Designing a minibinder against a BlaI/MecI/CopY family regulator

The target is a BlaI/MecI/CopY family transcriptional regulator from Planosporangium, possibly a single domain of it.

Target sequence: MLDQASPTKADLERDVISMLASGDQPMTLEQVRERLGRTVMATTVMAVLNRLLEQGLARCEWVGRSCLYTAAPDRAELAAGRIRAVLDAGGDRRAVLTRFVAMLPPDAERVLIDLLRQGHPELADGR

Starting minibinder: SVEAEFAQGDRGLEALFREVEQAEIPYDEDDYRLLIRAFERMLAADEREGDDSPEGRRRRRGYRLLIEYLEREAEAARRRAAQ

Predicted structure:
């Protein structure tokens, strides 16, 4: 049980979220630990799962004294998916985006500009 | 599994005590607090099941002892983080 592996807490949380989201069935703590590798301590997995529950990123269904974990819907990802579906539904994509950008409050506009520059370095020089 | 070990009484709890004691890099206060809340949820679920057998009573006592131990560890971690 003296495991020398040292992934960060954020790394483990990301791995567990991805694991739960990719599965279509609830998982026990033991199943999660086995998928992560038995070098990860059970108490570490327990702490990660409980943090995800508290953040609303996972759910727990009790079967007697056992908890079965599933991914909770990611609210931001759900919202992003709805935006993409609206754009993909057809119509005038440019007109929709133009009006959407015009509606953004200044703080959201700044965030959007920063994200686009991060993903498209050529835009960083264009101001 | 850890959950299966808890169903078998004190052996699972002893294994978990050993894991915490053997950790080479101590958890921070938030980690201990997360574990405390996780075990509080397990204790609550156990109480709802209403198992009044000697095994059930030992298991719930084990949860309470583990929580008390983790509370002391959480406070020690807080003091380390302060200075």
């Amino acid at each position: 049980m003296l495991d020398q592996a040292s992934p960060t807490k954020a790394d483990l949380e990301r791995d567990v979220i991805s694991m739960l989201a990719s599965g279509d069935q609830p998982m026990t703590l033991e199943q999660v630990r086995e998928r992560l590798g038995r070098t990860v301590m059970a108490t570490t997995v327990m702490a990660v799962l409980n943090r995800l529950l508290e953040q609303g990123l996972a759910r727990c269904e009790w079967v007697g004294r056992s908890c079965l974990y599933t991914a909770a819907p990611d609210r931001a990802e759900l919202a992003a998916g709805r935006i993409r579906a609206v754009l993909d539904a057809g119509g005038d994509r440019r007109a929709v985006l133009t009006r959407f950008v015009a509606m953004l409050p200044p703080d959201a506009e700044r965030v959007l500009i920063d994200l686009l520059r991060q993903g498209h370095p050529e835009l960083a020089d264009g101001r | 599994s850890v959950e299966a070990e808890f169903a078998q009484g004190d052996r699972g709890l002893e294994a978990l005590f050993r894991e915490v004691e053997q950790a080479e890099i101590p958890y921070d206060e938030d980690d201990y607090r997360l574990l405390i809340r996780a075990f509080e949820r397990m204790l609550a679920a156990d109480e709802r099941e209403g198992d009044d057998s000697p095994e059930g009573r030992r298991r719930r006592r084990g949860y309470r002892l583990l929580i008390e131990y983790l509370e002391r560890e959480a406070e020690a971690a807080r003091r380390r983080a302060a200075q």

All structures and binding outcomes here are computed predictions, and none has been measured.

The first candidate carries the swap Leu35His. Judged against the template, meaning the best design so far, its predicted hold on the target is far looser. Leu35, in the binder's third helix, rests against the target's Thr43, Met46 and Ala47, while the histidine variant has no reliable bound arrangement. A polar ring is probably a poor substitute for leucine on this largely nonpolar patch.

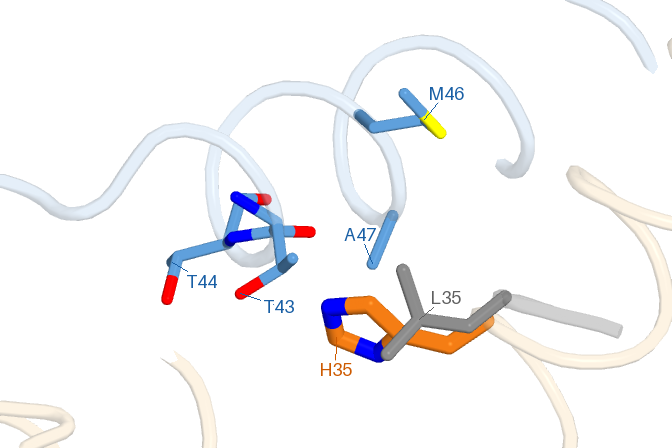
Leu35His beside the target's Thr43, Met46 and Ala47, with the old side chain in gray, the new one in orange and target residues in blue. These views use one predicted model apiece and draw its polar contacts as dashes; only those that persist from model to model count as bonds in the text.

With Glu19Met and Leu35Met in place, predicted binding is much weaker than for the template. Glu19, in the second helix, hydrogen bonds to the target's backbone at Ala42 and Thr43 and to the Thr43 side chain. Methionine cannot reproduce those bonds, and at position 35 it replaces a branched side chain with a more flexible one. The model cannot place this variant confidently, and either swap could be responsible.

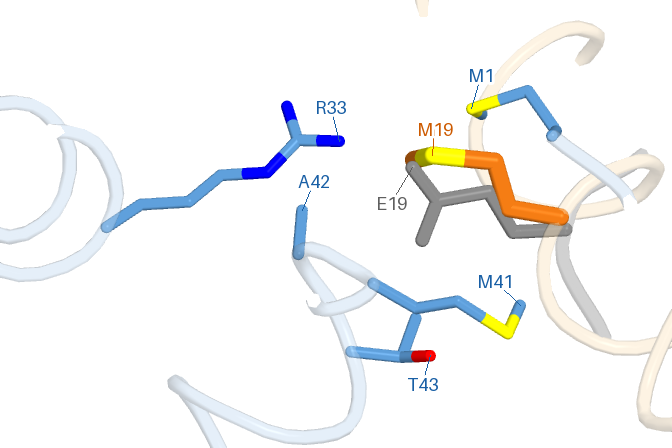
An overlay of Glu19Met near the target's Met41, Ala42 and Thr43.

When it comes to Glu3Gln with Leu66Met, predicted binding gets better. Glu3, in the first helix, only grazes the target's Leu29 and Glu30, and Gln3 makes no lasting contact. Position 66, in the fourth helix, has none before or after. The contacts do not explain the gain, but both swaps enter the template.

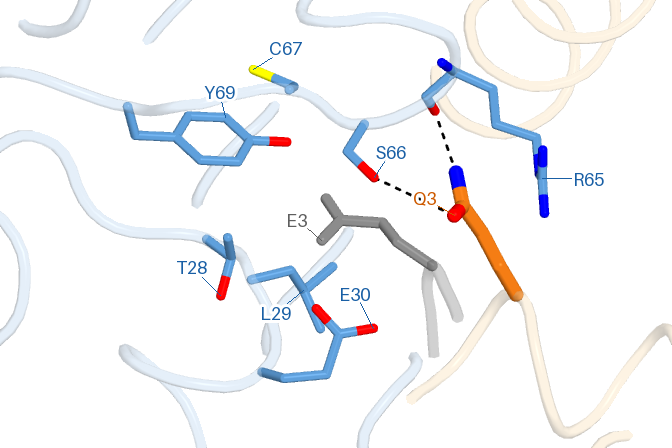
Glu3Gln near the target's Leu29 and Glu30.

Leu35Tyr is expected to leave the binder holding the target far less tightly. The template's leucine lies against the target's Thr43 and Ala47, whereas tyrosine yields no dependable complex. Taken with histidine, this suggests that the site has little tolerance for a rigid ring bearing a polar group.

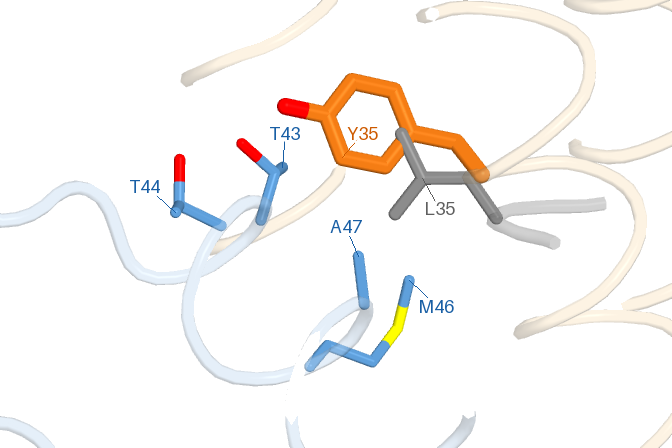
Leu35Tyr beside the target's Thr43, Met46 and Ala47.

The next candidate, Ala38His, has a firmer predicted hold than the template. Ala38, in the third helix, simply touches the target's Asn50. His38 hydrogen bonds to that residue and lies against the target's Met46, while the binder's Met42 picks up contact with the target's Trp62. Histidine appears to suit a spot where a polar amide adjoins a nonpolar side chain, since its ring can serve both. This candidate becomes the template.

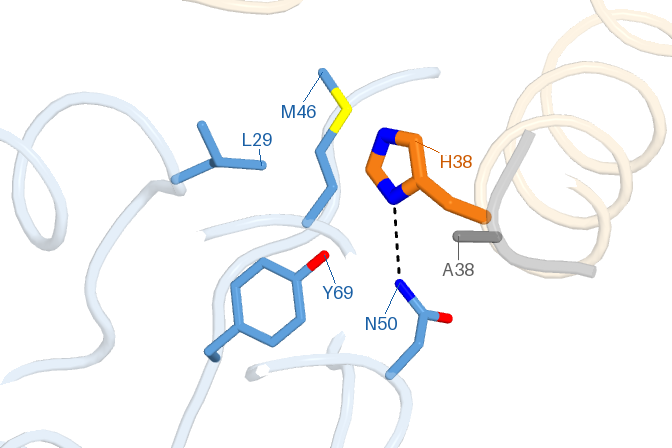
Ala38His with the target's Met46 and Asn50.

With Glu19Phe and Leu35His together, modelled binding is much weaker. Phenylalanine cannot make the hydrogen bonds that Glu19 forms with the target's Ala42 and Thr43, and no convincing complex emerges. Leu35His was already very damaging alone, however, so this candidate says little about position 19.

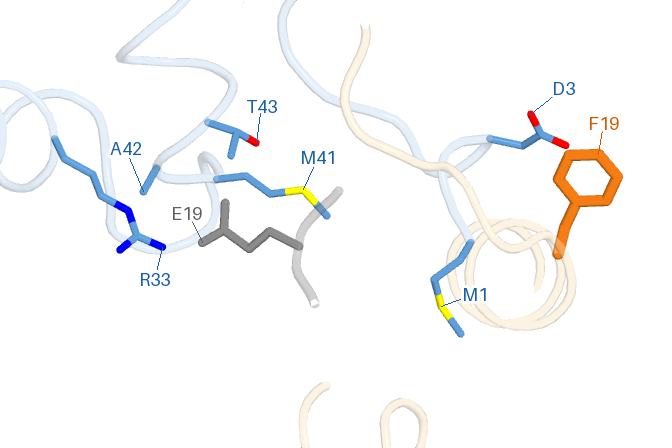
An overlay of Glu19Phe near the target's Met41, Ala42 and Thr43.

As for Arg11Pro, predicted binding stays about where it was. Neither residue keeps up any contact with the target from this position in the second helix. Proline often disturbs a helix, but any such cost does not show in the outcome here. The template keeps Arg11.

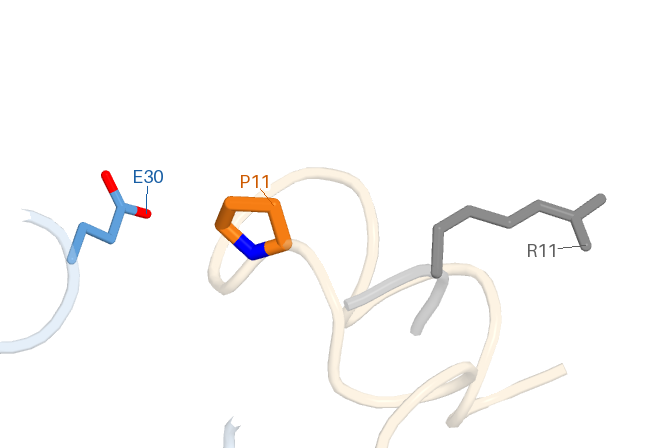
An overlay of Arg11Pro with the target's Glu30.

Glu24Asp with Arg41Glu is predicted to make the binder bind far less tightly. Glu24 sits in a loop without a regular partner on the target. Arg41, in the third helix, hydrogen bonds to the target's Asn50 and lies against Leu53 and Trp62. The variant's placement is uncertain. The shorter, oppositely charged side chain at position 41 is the likelier cause, although the swaps are not tested separately.

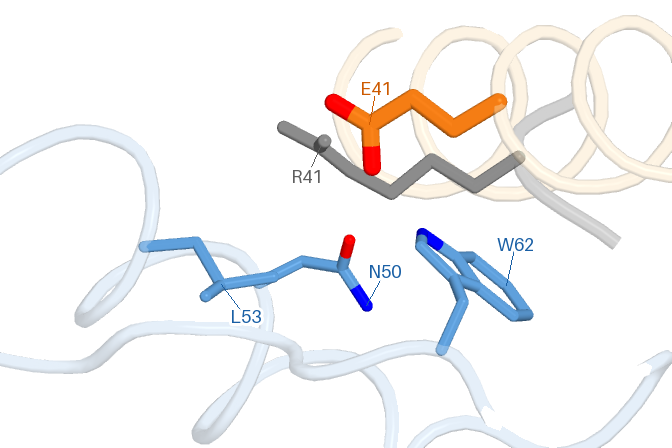
An overlay of Arg41Glu near the target's Asn50, Leu53 and Trp62.

Judged against the template, a candidate with Leu34Ala and His38Ala has a far looser computed hold. Leu34, in the third helix, covers the target's Ala47, Asn50 and Arg51, and alanine no longer reaches Ala47. Ala38 loses the hydrogen bond to the target's Asn50 and scarcely meets Met46, and the binder's Met42 parts from the target's Trp62. A new salt bridge from the binder's Asp31 to the target's Arg51 does not make up the difference. Trimming both side chains probably leaves the middle of the interface underfilled.

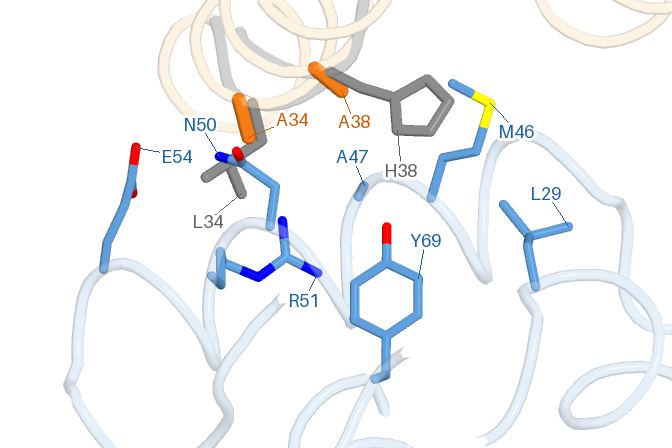
Leu34Ala and His38Ala with the target's Met46, Ala47, Asn50 and Arg51.

With Leu34Phe and Asp46Glu in place, predicted binding is much weaker, and the model finds no trustworthy way to dock the binder. In the template, Asp46 of the third helix forms a salt bridge with the target's Arg65. Glutamate keeps the charge but lengthens the reach, while phenylalanine puts a broad ring where Leu34 meets the target's helix. Either change in shape could spoil the fit.

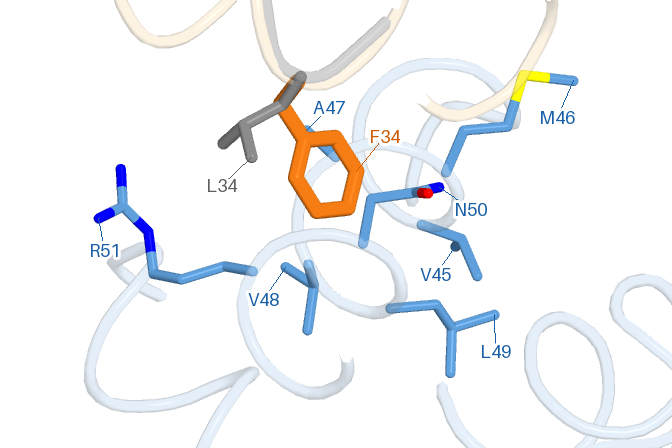
An overlay of Leu34Phe near the target's Ala47, Asn50 and Arg51.

When it comes to Ser1Ala with Glu19Arg, predicted binding gets far worse. Ser1, at the binder's amino terminus, has no persistent contact, but Glu19 accepts hydrogen bonds from the target's backbone at Ala42 and Thr43. Arginine is a donor of opposite charge and cannot take over that role. This plausibly explains why no clear complex forms, though the swap is not isolated.

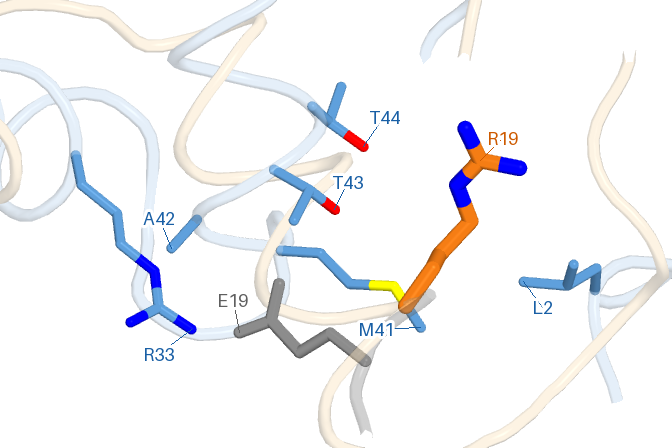
An overlay of Glu19Arg near the target's Met41, Ala42 and Thr43.

Leu34Tyr with Asp46Glu is expected to leave the binder much less tightly bound. Again the model cannot settle on a complex. An aromatic ring may be too bulky for the space Leu34 occupies beside the target's Ala47, Asn50 and Arg51. Yet both aromatic candidates also alter the binder's salt bridge partner for the target's Arg65, so Asp46Glu remains an equally possible cause.

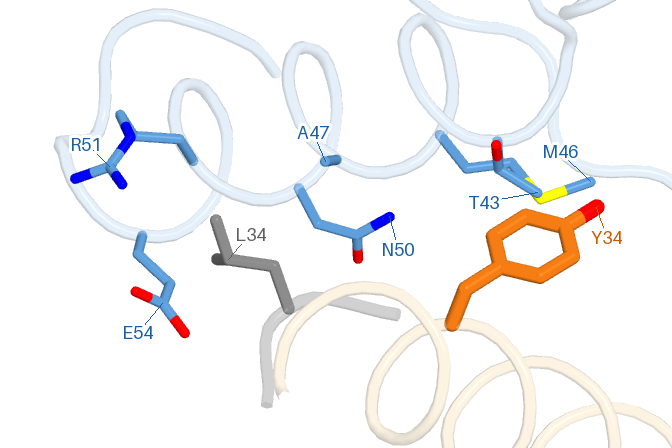
An overlay of Leu34Tyr near the target's Ala47, Asn50 and Arg51.

A candidate combining Gln3Glu and Asp30Glu has a far firmer predicted hold than the template. Asp30, in the third helix, hardly reaches the target's Arg51, whereas glutamate, one carbon longer, forms a salt bridge with it. Gln3 only brushes the target's Ser66 and Cys67, while the restored Glu3 rests on Leu29. The binder's Val2 also gains contact with the target's Leu29, and its Phe6 with Ala42.

Some packing is lost, as the binder's Leu16, Leu35 and Arg37 ease away from the target's Met46, Ala47 and Glu54, respectively. The new salt bridge and a better seated first helix probably outweigh this, though neither swap can take sole credit. Both are carried forward.

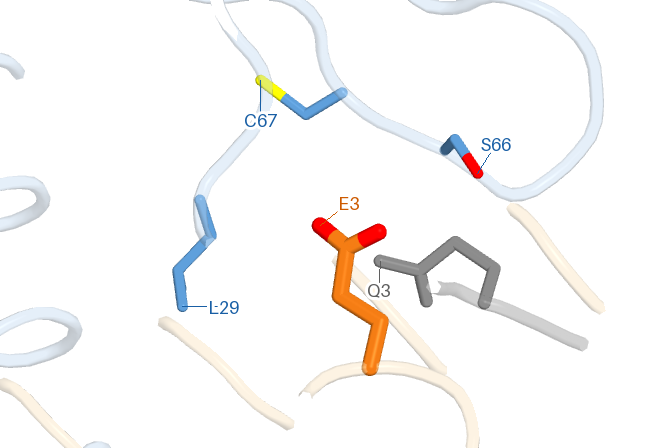
An overlay of Gln3Glu with the target's Leu29, Ser66 and Cys67.

With Leu34Ile and Met42Trp in place, modelled binding is much weaker than for the new template, and the binder's position becomes uncertain. Isoleucine branches closer to the backbone than Leu34 does, which may alter its fit against the target's Ala47, Asn50 and Arg51. Tryptophan adds considerable bulk where the binder's Met42 meets the target's Trp62. Their effects cannot be separated.

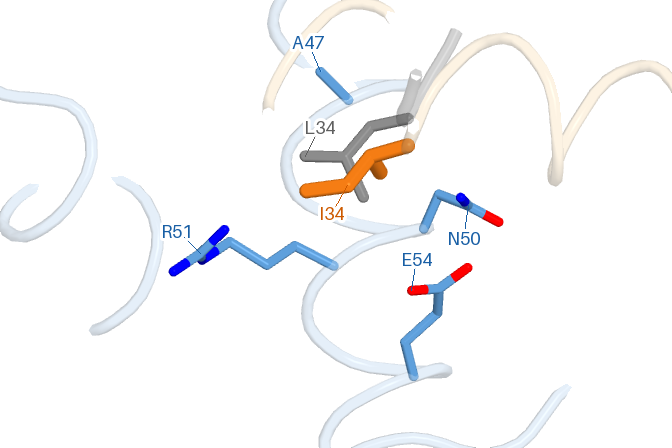
Leu34Ile beside the target's Ala47, Asn50 and Arg51.

As for Glu3Met, predicted binding gets worse. Met3 fails to keep the contact that Glu3 makes with the target's Leu29, and the binder's Phe6 leaves the target's Ala42. The binder's Leu16 and Arg37 regain their packing on the target's Met46 and Glu54, partly reversing the earlier rearrangement. Glutamate seems to help seat the first helix in this template, although the contacts do not show why a nonpolar residue does less well beside a leucine.

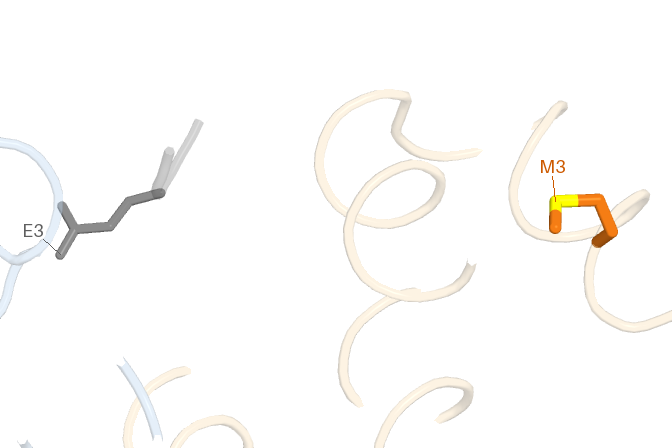
An overlay of the old and new side chains for Glu3Met.

Phe6Val with Arg59Asp is predicted to leave the binder holding on far less tightly. Phe6 spreads from the first helix across the target's Ala42, Thr43 and Met46, more surface than valine is likely to cover. Arg59, in the fourth helix, lies against the target's Arg65 despite their like charges, so aspartate might seem a natural fit. The pair nevertheless gives no credible complex, and any benefit from reversing the charge remains unknown.

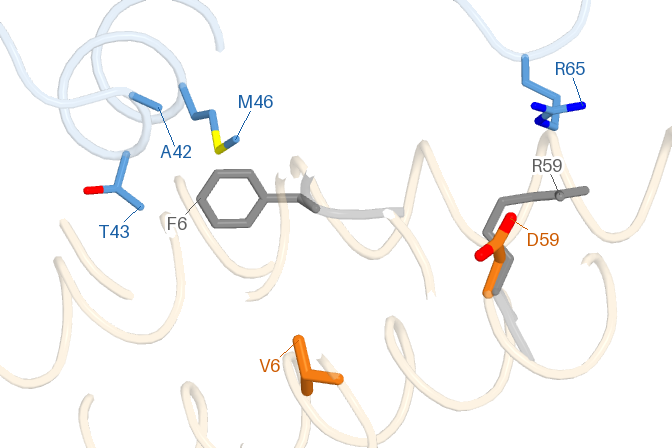
An overlay of Phe6Val and Arg59Asp with the target's Ala42, Thr43, Met46 and Arg65.

Judged against the template, a candidate with Val2Ile and Leu35Val has a looser predicted hold. Position 2 moves from the target's Leu29 to Ala42 and Met46, while Val35 keeps Thr43 but trades Met46 for Ala47. The binder's Tyr27 gains a hydrogen bond to the target's Thr44 backbone, but its Phe6 loses Ala42 and its His38 loses the bond to Asn50. Even conservative swaps can apparently shift the binder enough to disturb other contacts.

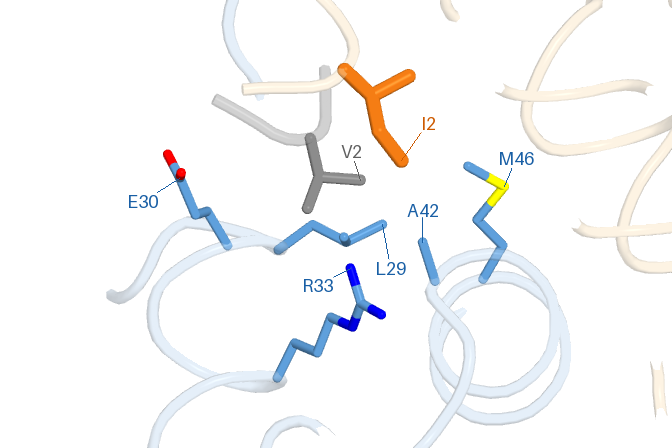
Val2Ile with the target's Leu29, Ala42 and Met46.

With Ser1His in place, computed binding is weaker. Ser1 only skims the target's Glu30, and histidine finds no stable partner. The binder's Arg37 regains packing on the target's Glu54, but its Val2 and Glu3 both leave Leu29 and its Phe6 leaves Ala42. A larger terminal residue may unsettle the first helix.

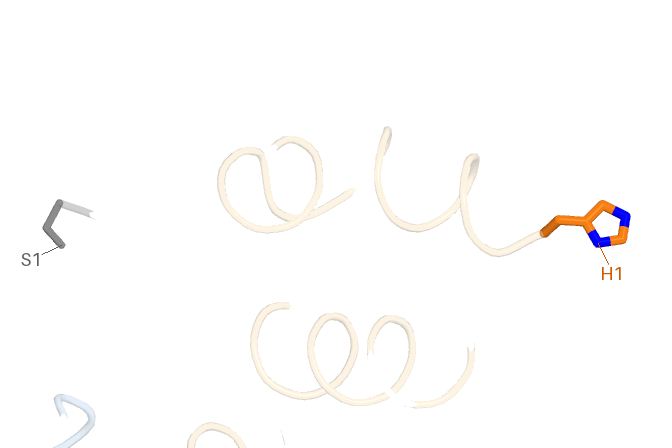
An overlay of the old and new side chains for Ser1His.

The best design overall is the template produced by Gln3Glu and Asp30Glu. It differs from the start by Asp30Glu, Ala38His and Leu66Met, since position 3 has returned to glutamate. It is predicted to bind far better than the starting design, with a confidently modelled interface.

Final minibinder: SVEAEFAQGDRGLEALFREVEQAEIPYDEEDYRLLIRHFERMLAADEREGDDSPEGRRRRRGYRLMIEYLEREAEAARRRAAQ

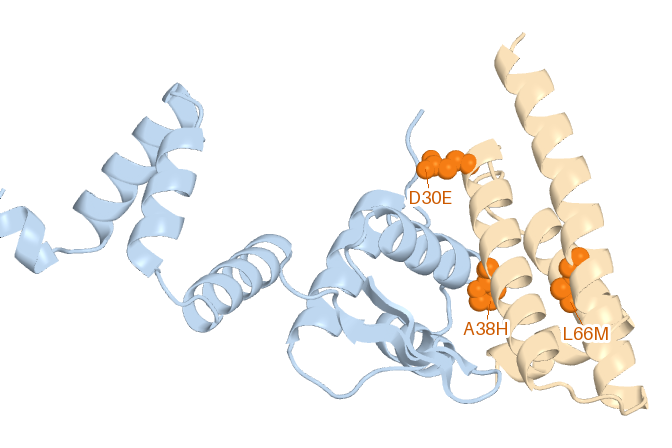
The whole final complex, with the target in pale blue, the binder in pale orange and side chains that differ from the start as orange spheres.

The predictions favor a binder whose third helix covers the target's surface from Thr43 to Glu54 with well-fitted side chains. They favor leucine at binder positions 34 and 35, and histidine at 38 to bridge the target's Met46 and Asn50. The binder's Phe6 and Phe39 add cover over Met46, its Arg41, Met42 and Ala45 meet the target's Trp62, and its Val2 and Glu3 rest on the target's Leu29.

Around this core, the predictions favor a hydrogen bond acceptor such as Glu19 facing the target's backbone at Ala42 and Thr43, along with complementary charges. The binder's Asp28 and Asp31 pair with the target's Lys9, Glu30 with Arg51, Arg37 with Glu54, and Asp46 with Arg65.

The clearest things to avoid are polar rings at binder position 35 and swaps that loosen the first helix. Replacing Phe6, Glu19, Leu34, Arg41, Met42 or Asp46 also looks risky in these predictions, although that evidence comes only from paired swaps.